Nanobody replacements against a BetR domain protein

The target is a BetR domain protein from Occultella.

Target sequence: MDEDSEARAVDATVTATVRGLAHSRRVTSASLAQLCGIGTSQMTARLNGRASWKLREVVLLARYFQVSLDDLVSGNVSLAPRPKR

Starting nanobody, numbered sequentially along the chain: QVQLQESGGGVVGPGGSLRLACAFSGRTSSIPIIAWFRQTPGEERDFVAAINWRLGVASYGDFVEGRFTITRDNAKNTVNLQMNFLKPEDTADYYCAAIDSSRGGSRFDYWGQGTQVTVSS

This is the structural model for those sequences.
């Protein structure tokens, strides 16, 4: 099994998940860039699959979207709001 | 306990199109990601495309360059890979695979048997 290709696929999983969450919550790529402390061109490259996510960026995105790191990496997220008590 | 089955492979000329399908069944409630990989004999496997099944949002490998589209079909429990403008270097065995989020989510836990795509001159 090619470990590198799976790792690149998991990176792509984060991309698909972040794009889905951002679209659902109407968060712009410029806002994502500001959130992660990177330039807009750097964020665009990540969102288009041309550059890998850094761990720091994944942590910040997980916090912002209020999902666990595991859920973000595996794509185990939902568009439904969390239930209130 | 998830089964994946690829279909749609075949032989086409350069510039042609093929549509691959990945049917999945079994205990699928913990499967958020389905992806396509490809492998040429003697080479390492390469990532092609992934789709978040629940969100319907896709991501692609670098070499795809807009030529392939991954989509989901909820009614058929399938994920499709539309492949356009095929080149000889796209010749490979194509595999679908799935992440089981209950198992940590950093690996593709389930794999299909593969379907051959051949782009001949």
């Amino acid at each position: 099994m090619d470990e590198d290709s799976e790792a690149r696929a998991v990176d792509a999983t984060v991309t698909a998940t972040v794009r889905g969450l951002a679209h659902s919550r109407r968060v712009t790529s410029a806002s994502l860039a500001q959130l992660c402390g990177i330039g807009t061109s750097q964020m665009t490259a990540r969102l288009n699959g041309r550059a890998s996510w850094k761990l720091r960026e994944v942590v910040l995105l997980a916090r912002y979207f209020q999902v666990s790191l595991d859920d973000l990496v595996s794509g185990n997220v939902s568009l439904a709001p969390r239930p209130k008590r | 306990q998830v089964q994946l089955q690829e279909s749609g492979g075949g032989v086409v000329g350069p510039g042609g199109s093929l549509r691959l399908a990945c049917a999945f069944s079994g205990r699928t409630s913990s499967i958020p990601i389905i992806a396509w990989f490809r492998q040429t004999p003697g080479e390492e496997r390469d990532f092609v495309a992934a789709i978040n099944w629940r969100l319907g949002v896709a991501s692609y490998g670098d070499f795809v360059e807009g030529r392939f589209t991954i989509t989901r079909d909820n009614a058929k429990n399938t994920v499709n890979l539309q492949m356009n403008f095929l080149k000889p270097e796209d010749t490979a065995d194509y595999y679908c695979a799935a992440i089981d989020s209950s198992r940590g989510g950093s690996r593709f836990d389930y794999w299909g048997q593969g379907t051959q795509v051949t782009v001949s001159s």

All structures and effects on binding described here are computed predictions, with no experimental test behind them.

Q: What does P32L do in the nanobody's CDR1?

A: It is predicted to be very harmful, so the starting design remains the incumbent. Proline rests against target loop residues G75 and N76, whereas the leucine variant cannot be placed reliably on the target. Proline's rigid ring may help shape CDR1 to fit there.

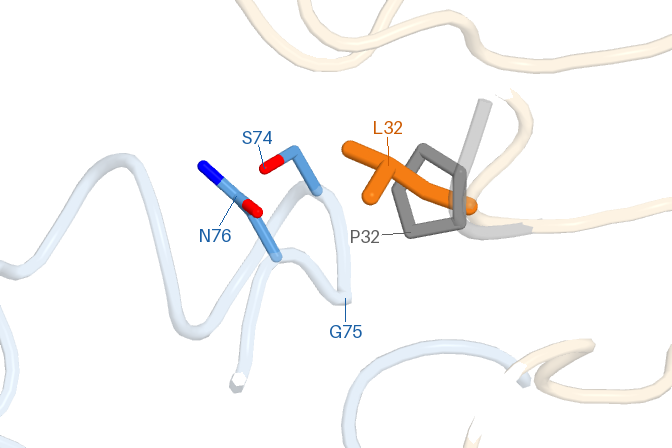
P32L beside target S74, G75 and N76, with the old side chain gray, the new one orange and target residues blue. Only one of the repeated predictions is pictured each time, with dashes for its possible hydrogen bonds; only those that persist from model to model count as bonds in the text.

Q: How does S106A fare in CDR3?

A: Predicted affinity rises, and S106A is carried forward. Serine only grazes target V10, while alanine nestles against target V10, V73 and S74. Binder I99 also gains contact with target S74, although binder F108 loses a backbone hydrogen bond to target E6. Removing the polar hydroxyl probably suits this valine-lined patch.

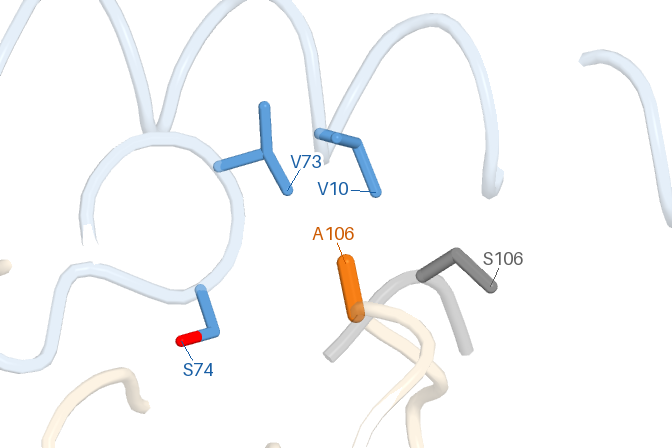
S106A with target V10, V73 and S74.

Q: What happens with L55I in CDR2?

A: The design ranks worse than the incumbent. Leucine touches target T17, G20, V77 and L79, but isoleucine keeps only L79. Both are hydrophobic and equal in size, so the likely difficulty is isoleucine's branching closer to the backbone.

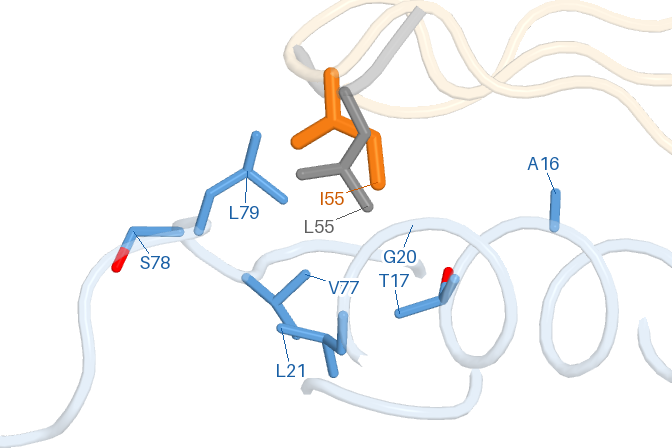
L55I among target T17, G20, V77 and L79.

Q: What is the effect of S59T, also in CDR2?

A: The modelled interaction gets weaker, and serine stays. Serine lies against target helix residues A12 and T15; threonine trades T15 for A16. Binder L55 and V57 also lose contact with target G20, suggesting that the added methyl shifts how CDR2 sits.

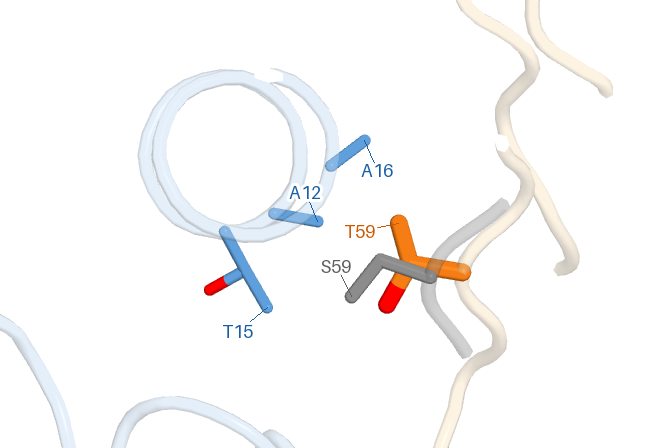
S59T beside target A12, T15 and A16.

Q: And S59L at the same position?

A: This trial ranks far worse. Serine's fit against target A12 and T15 gives way to a complex too uncertain to interpret. Leucine may be too bulky to lie so close to the helix.

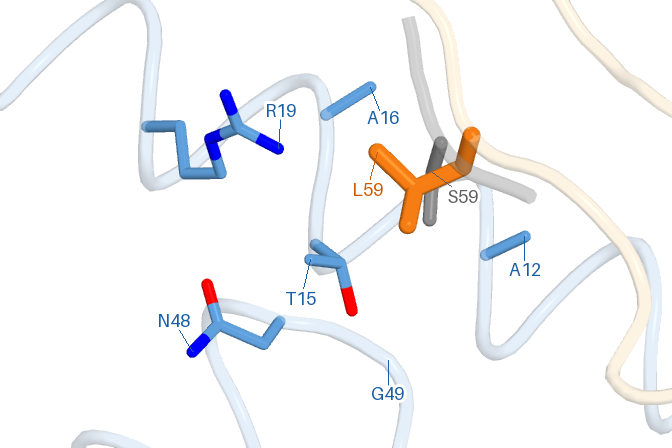
S59L with target A12, T15, A16 and R19.

Q: What follows from R54S in CDR2?

A: Predicted affinity falls sharply, so arginine is retained. It hydrogen-bonds to target N76, whereas serine merely brushes target V77, and binder L55 loses target G20 as well. Serine can form hydrogen bonds too, but appears too short to make this one.

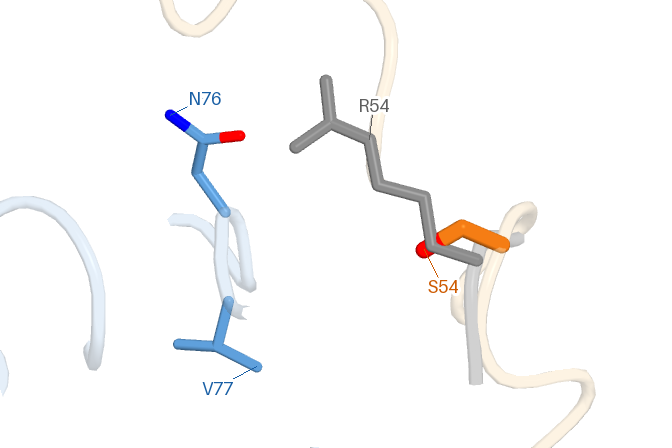
R54S near target N76 and V77.

Q: How does P32Q in CDR1 compare with the incumbent?

A: It ranks far worse. Glutamine still touches target G75 and N76, but CDR2 suffers: the hydrogen bonds from binder N52 to target T17 and from binder R54 to target N76 disappear, as does binder L55's contact with target T17. Proline may therefore help position the neighbouring loop.

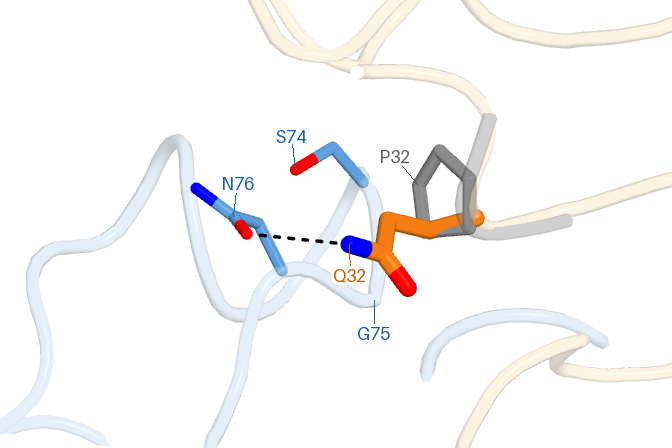
P32Q beside target S74, G75 and N76.

Q: What does A58T do in CDR2?

A: The modelled interaction gets much weaker. Alanine makes a backbone hydrogen bond to target R19, while threonine only skims target A16 and R19. Binder N52 loses its hydrogen bond to target T17, and binder L55 loses target T17 and G20. The larger side chain seems to unsettle CDR2.

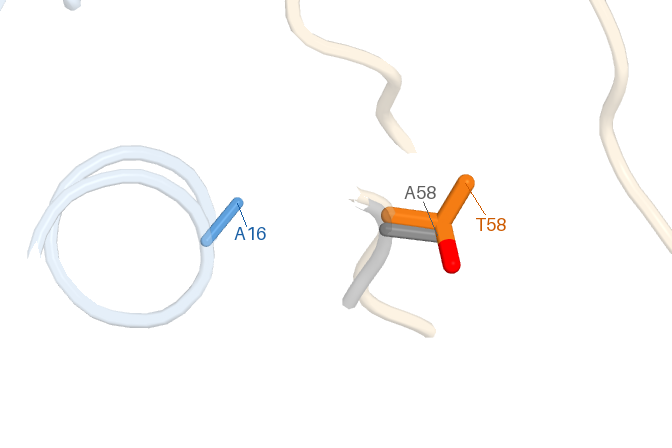
A58T near target A16.

Q: What about A58L?

A: It is predicted to be very harmful, and alanine stays. No dependable binding arrangement emerges, so the fate of the bond to target R19 is unknown. Together with threonine, leucine suggests that this position needs a small residue.

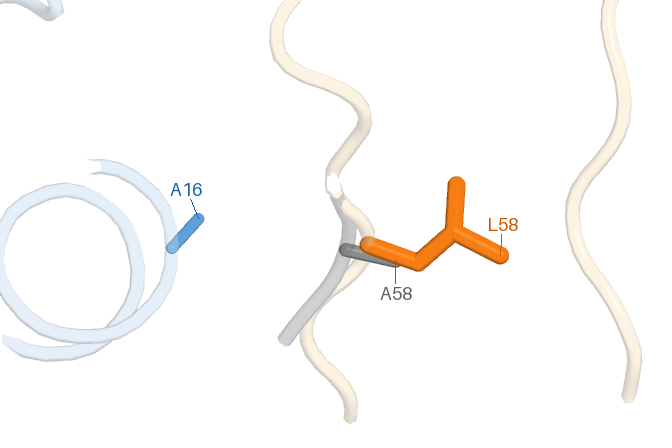
A58L near target A16.

Q: How does V57F fare, one position earlier in CDR2?

A: It ranks better and joins S106A in the incumbent. Valine contacts target A16, R19 and G20; phenylalanine gives up A16 but reaches H23. Its broad aromatic ring plausibly covers more of the helix, where target G20 leaves room by lacking a side chain.

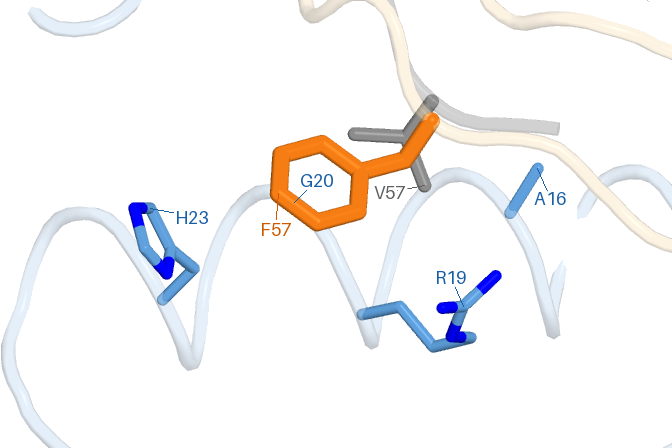
V57F with target A16, R19, G20 and H23.

Q: What does P32L do now that S106A and V57F are present?

A: Predicted affinity again falls steeply. Leucine touches target S74 in addition to proline's partners, G75 and N76. However, binder I99, S101 and F108 lose target S74, N76 and E6, respectively. The local gain appears to come at the expense of CDR3's fit, and proline is kept.

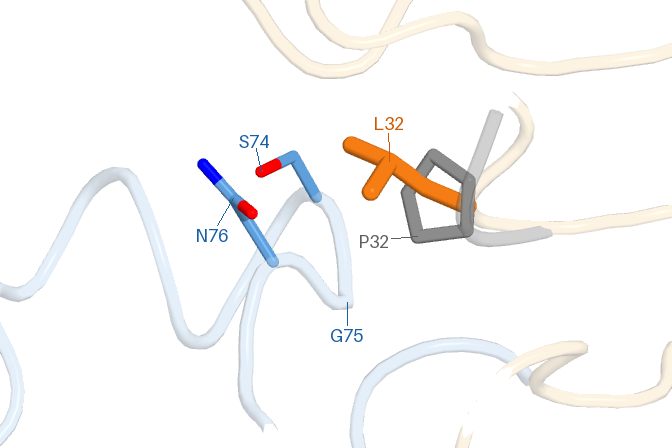
P32L with target S74, G75 and N76.

Q: What comes of S59W in CDR2?

A: The design ranks far worse. With tryptophan replacing the serine that meets target A12 and T15, the nanobody has no trustworthy modelled position. As with leucine, crowding is a plausible cause.

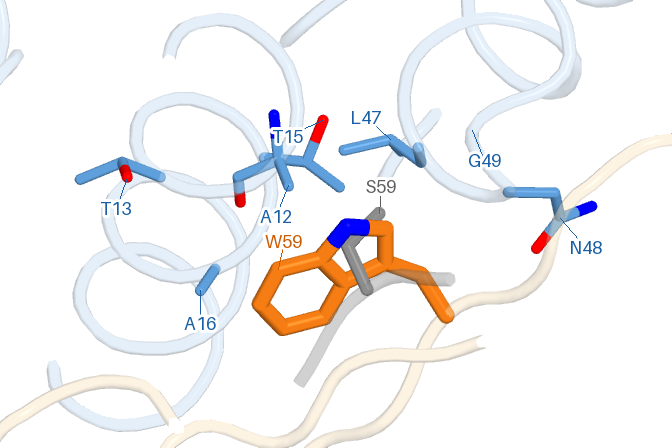
S59W among target A12, T13, T15 and A16.

Q: What is the effect of I33V in CDR1?

A: It is predicted to be helpful and enters the incumbent. Valine, a carbon smaller, keeps isoleucine's contact with target T13 and lets go of target G75, while binder F57 gains target A16. Trimming the side chain may let CDR2 settle more snugly on the helix.

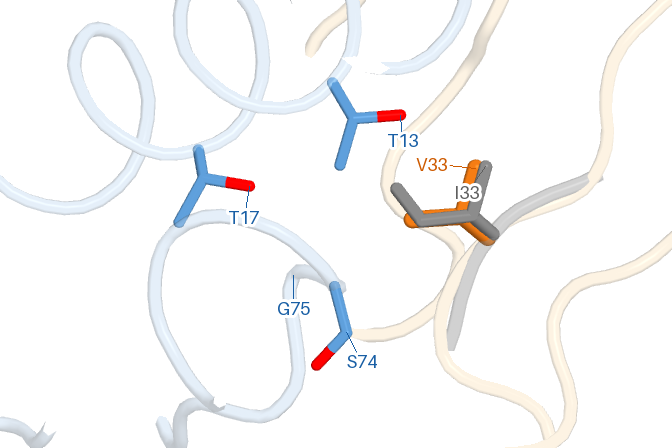
I33V with target T13, T17, S74 and G75.

Q: How does S59D fare in CDR2?

A: Predicted affinity falls, and serine remains. Aspartate keeps the contacts with target A12 and T15 and forms a salt bridge with target R8, but binder D46 loses its own bridge to that arginine. Exchanging one bridge for another may not repay the cost of partly burying a charge.

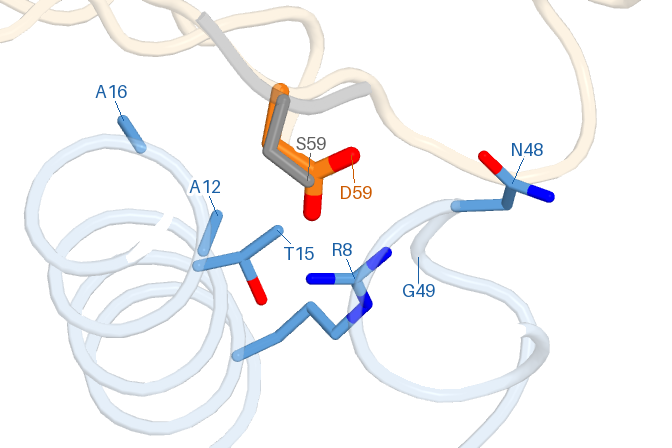
S59D beside target R8, A12 and T15.

Q: What happens with L55A in CDR2?

A: The replacement is predicted to be very harmful. Where leucine spans target T17, G20, V77 and L79, alanine scarcely reaches G20 and L79, probably leaving a hydrophobic hollow unfilled. Binder R45 gains a backbone hydrogen bond to target S5 but loses its salt bridge with target E6. Binder A106 and F108 also lose target S74 and E6, respectively.

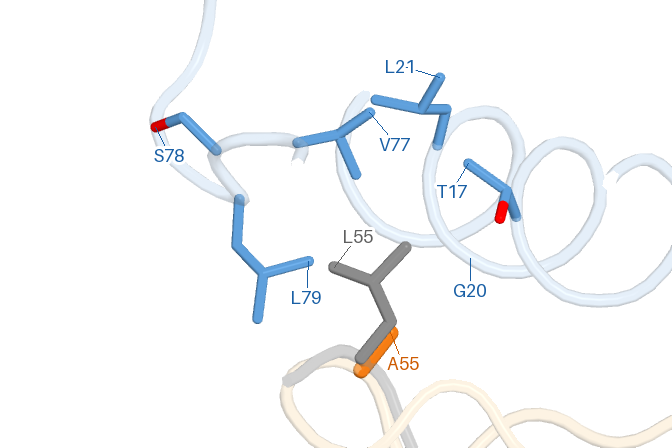
L55A among target T17, G20, V77 and L79.

Q: What does F108L do in CDR3?

A: The modelled interaction gets far weaker, so phenylalanine stays. Leucine retains target E6 and A9, adding contact with target M1 and a backbone hydrogen bond to E6. Yet in the binder's framework, F37 loses target E6 and A9, and R45 loses its backbone hydrogen bond to target D2. The ring may help seat the target helix against the framework.

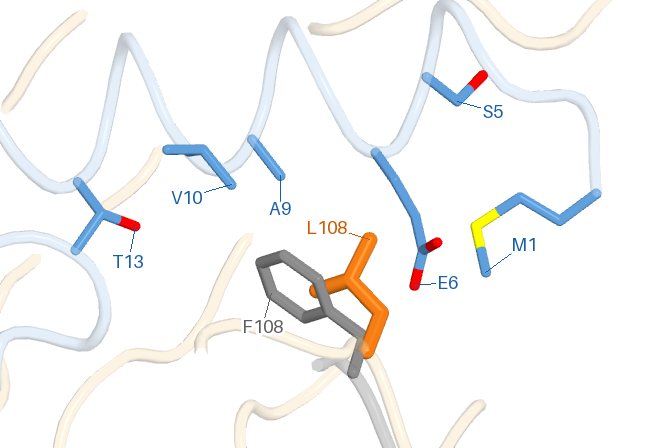
F108L with target M1, S5, E6 and A9.

The best design overall carries I33V+V57F+S106A. It ranks far better than the start, and its interface is predicted with confidence.

Final sequence: QVQLQESGGGVVGPGGSLRLACAFSGRTSSIPVIAWFRQTPGEERDFVAAINWRLGFASYGDFVEGRFTITRDNAKNTVNLQMNFLKPEDTADYYCAAIDSSRGGARFDYWGQGTQVTVSS

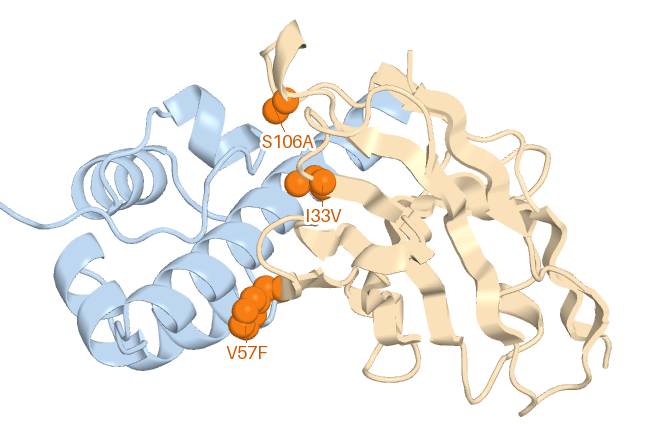
The final complex, with the target pale blue, the binder pale orange and the side chains of I33V+V57F+S106A as orange spheres.

Against this target, the predictions favor nonpolar side chains sized to each site. On the binder, that means alanine at 106 against target V10, V73 and S74, valine at 33 against target T13, and phenylalanine at 57 along target A16, R19, G20 and H23. Leucine at binder position 55 spans the target's helix and loop, while binder F108, F37, F47 and W111 cover the early part of that helix.

The favored polar contacts run from binder N52 to target T17 and G75, and from binder R54 to target N76. Salt bridges link binder R45 and D46 to target E6 and R8, respectively. The predictions also favor rigid proline at binder position 32 and the small alanine and serine at 58 and 59.

They disfavor added bulk at binder positions 58 and 59, a negative charge at 59, leucine or glutamine at 32, a short side chain at 54, a smaller or differently branched one at 55, and leucine in place of the ring at 108. A new local contact is worth judging alongside whatever the rest of the modelled interface gives up.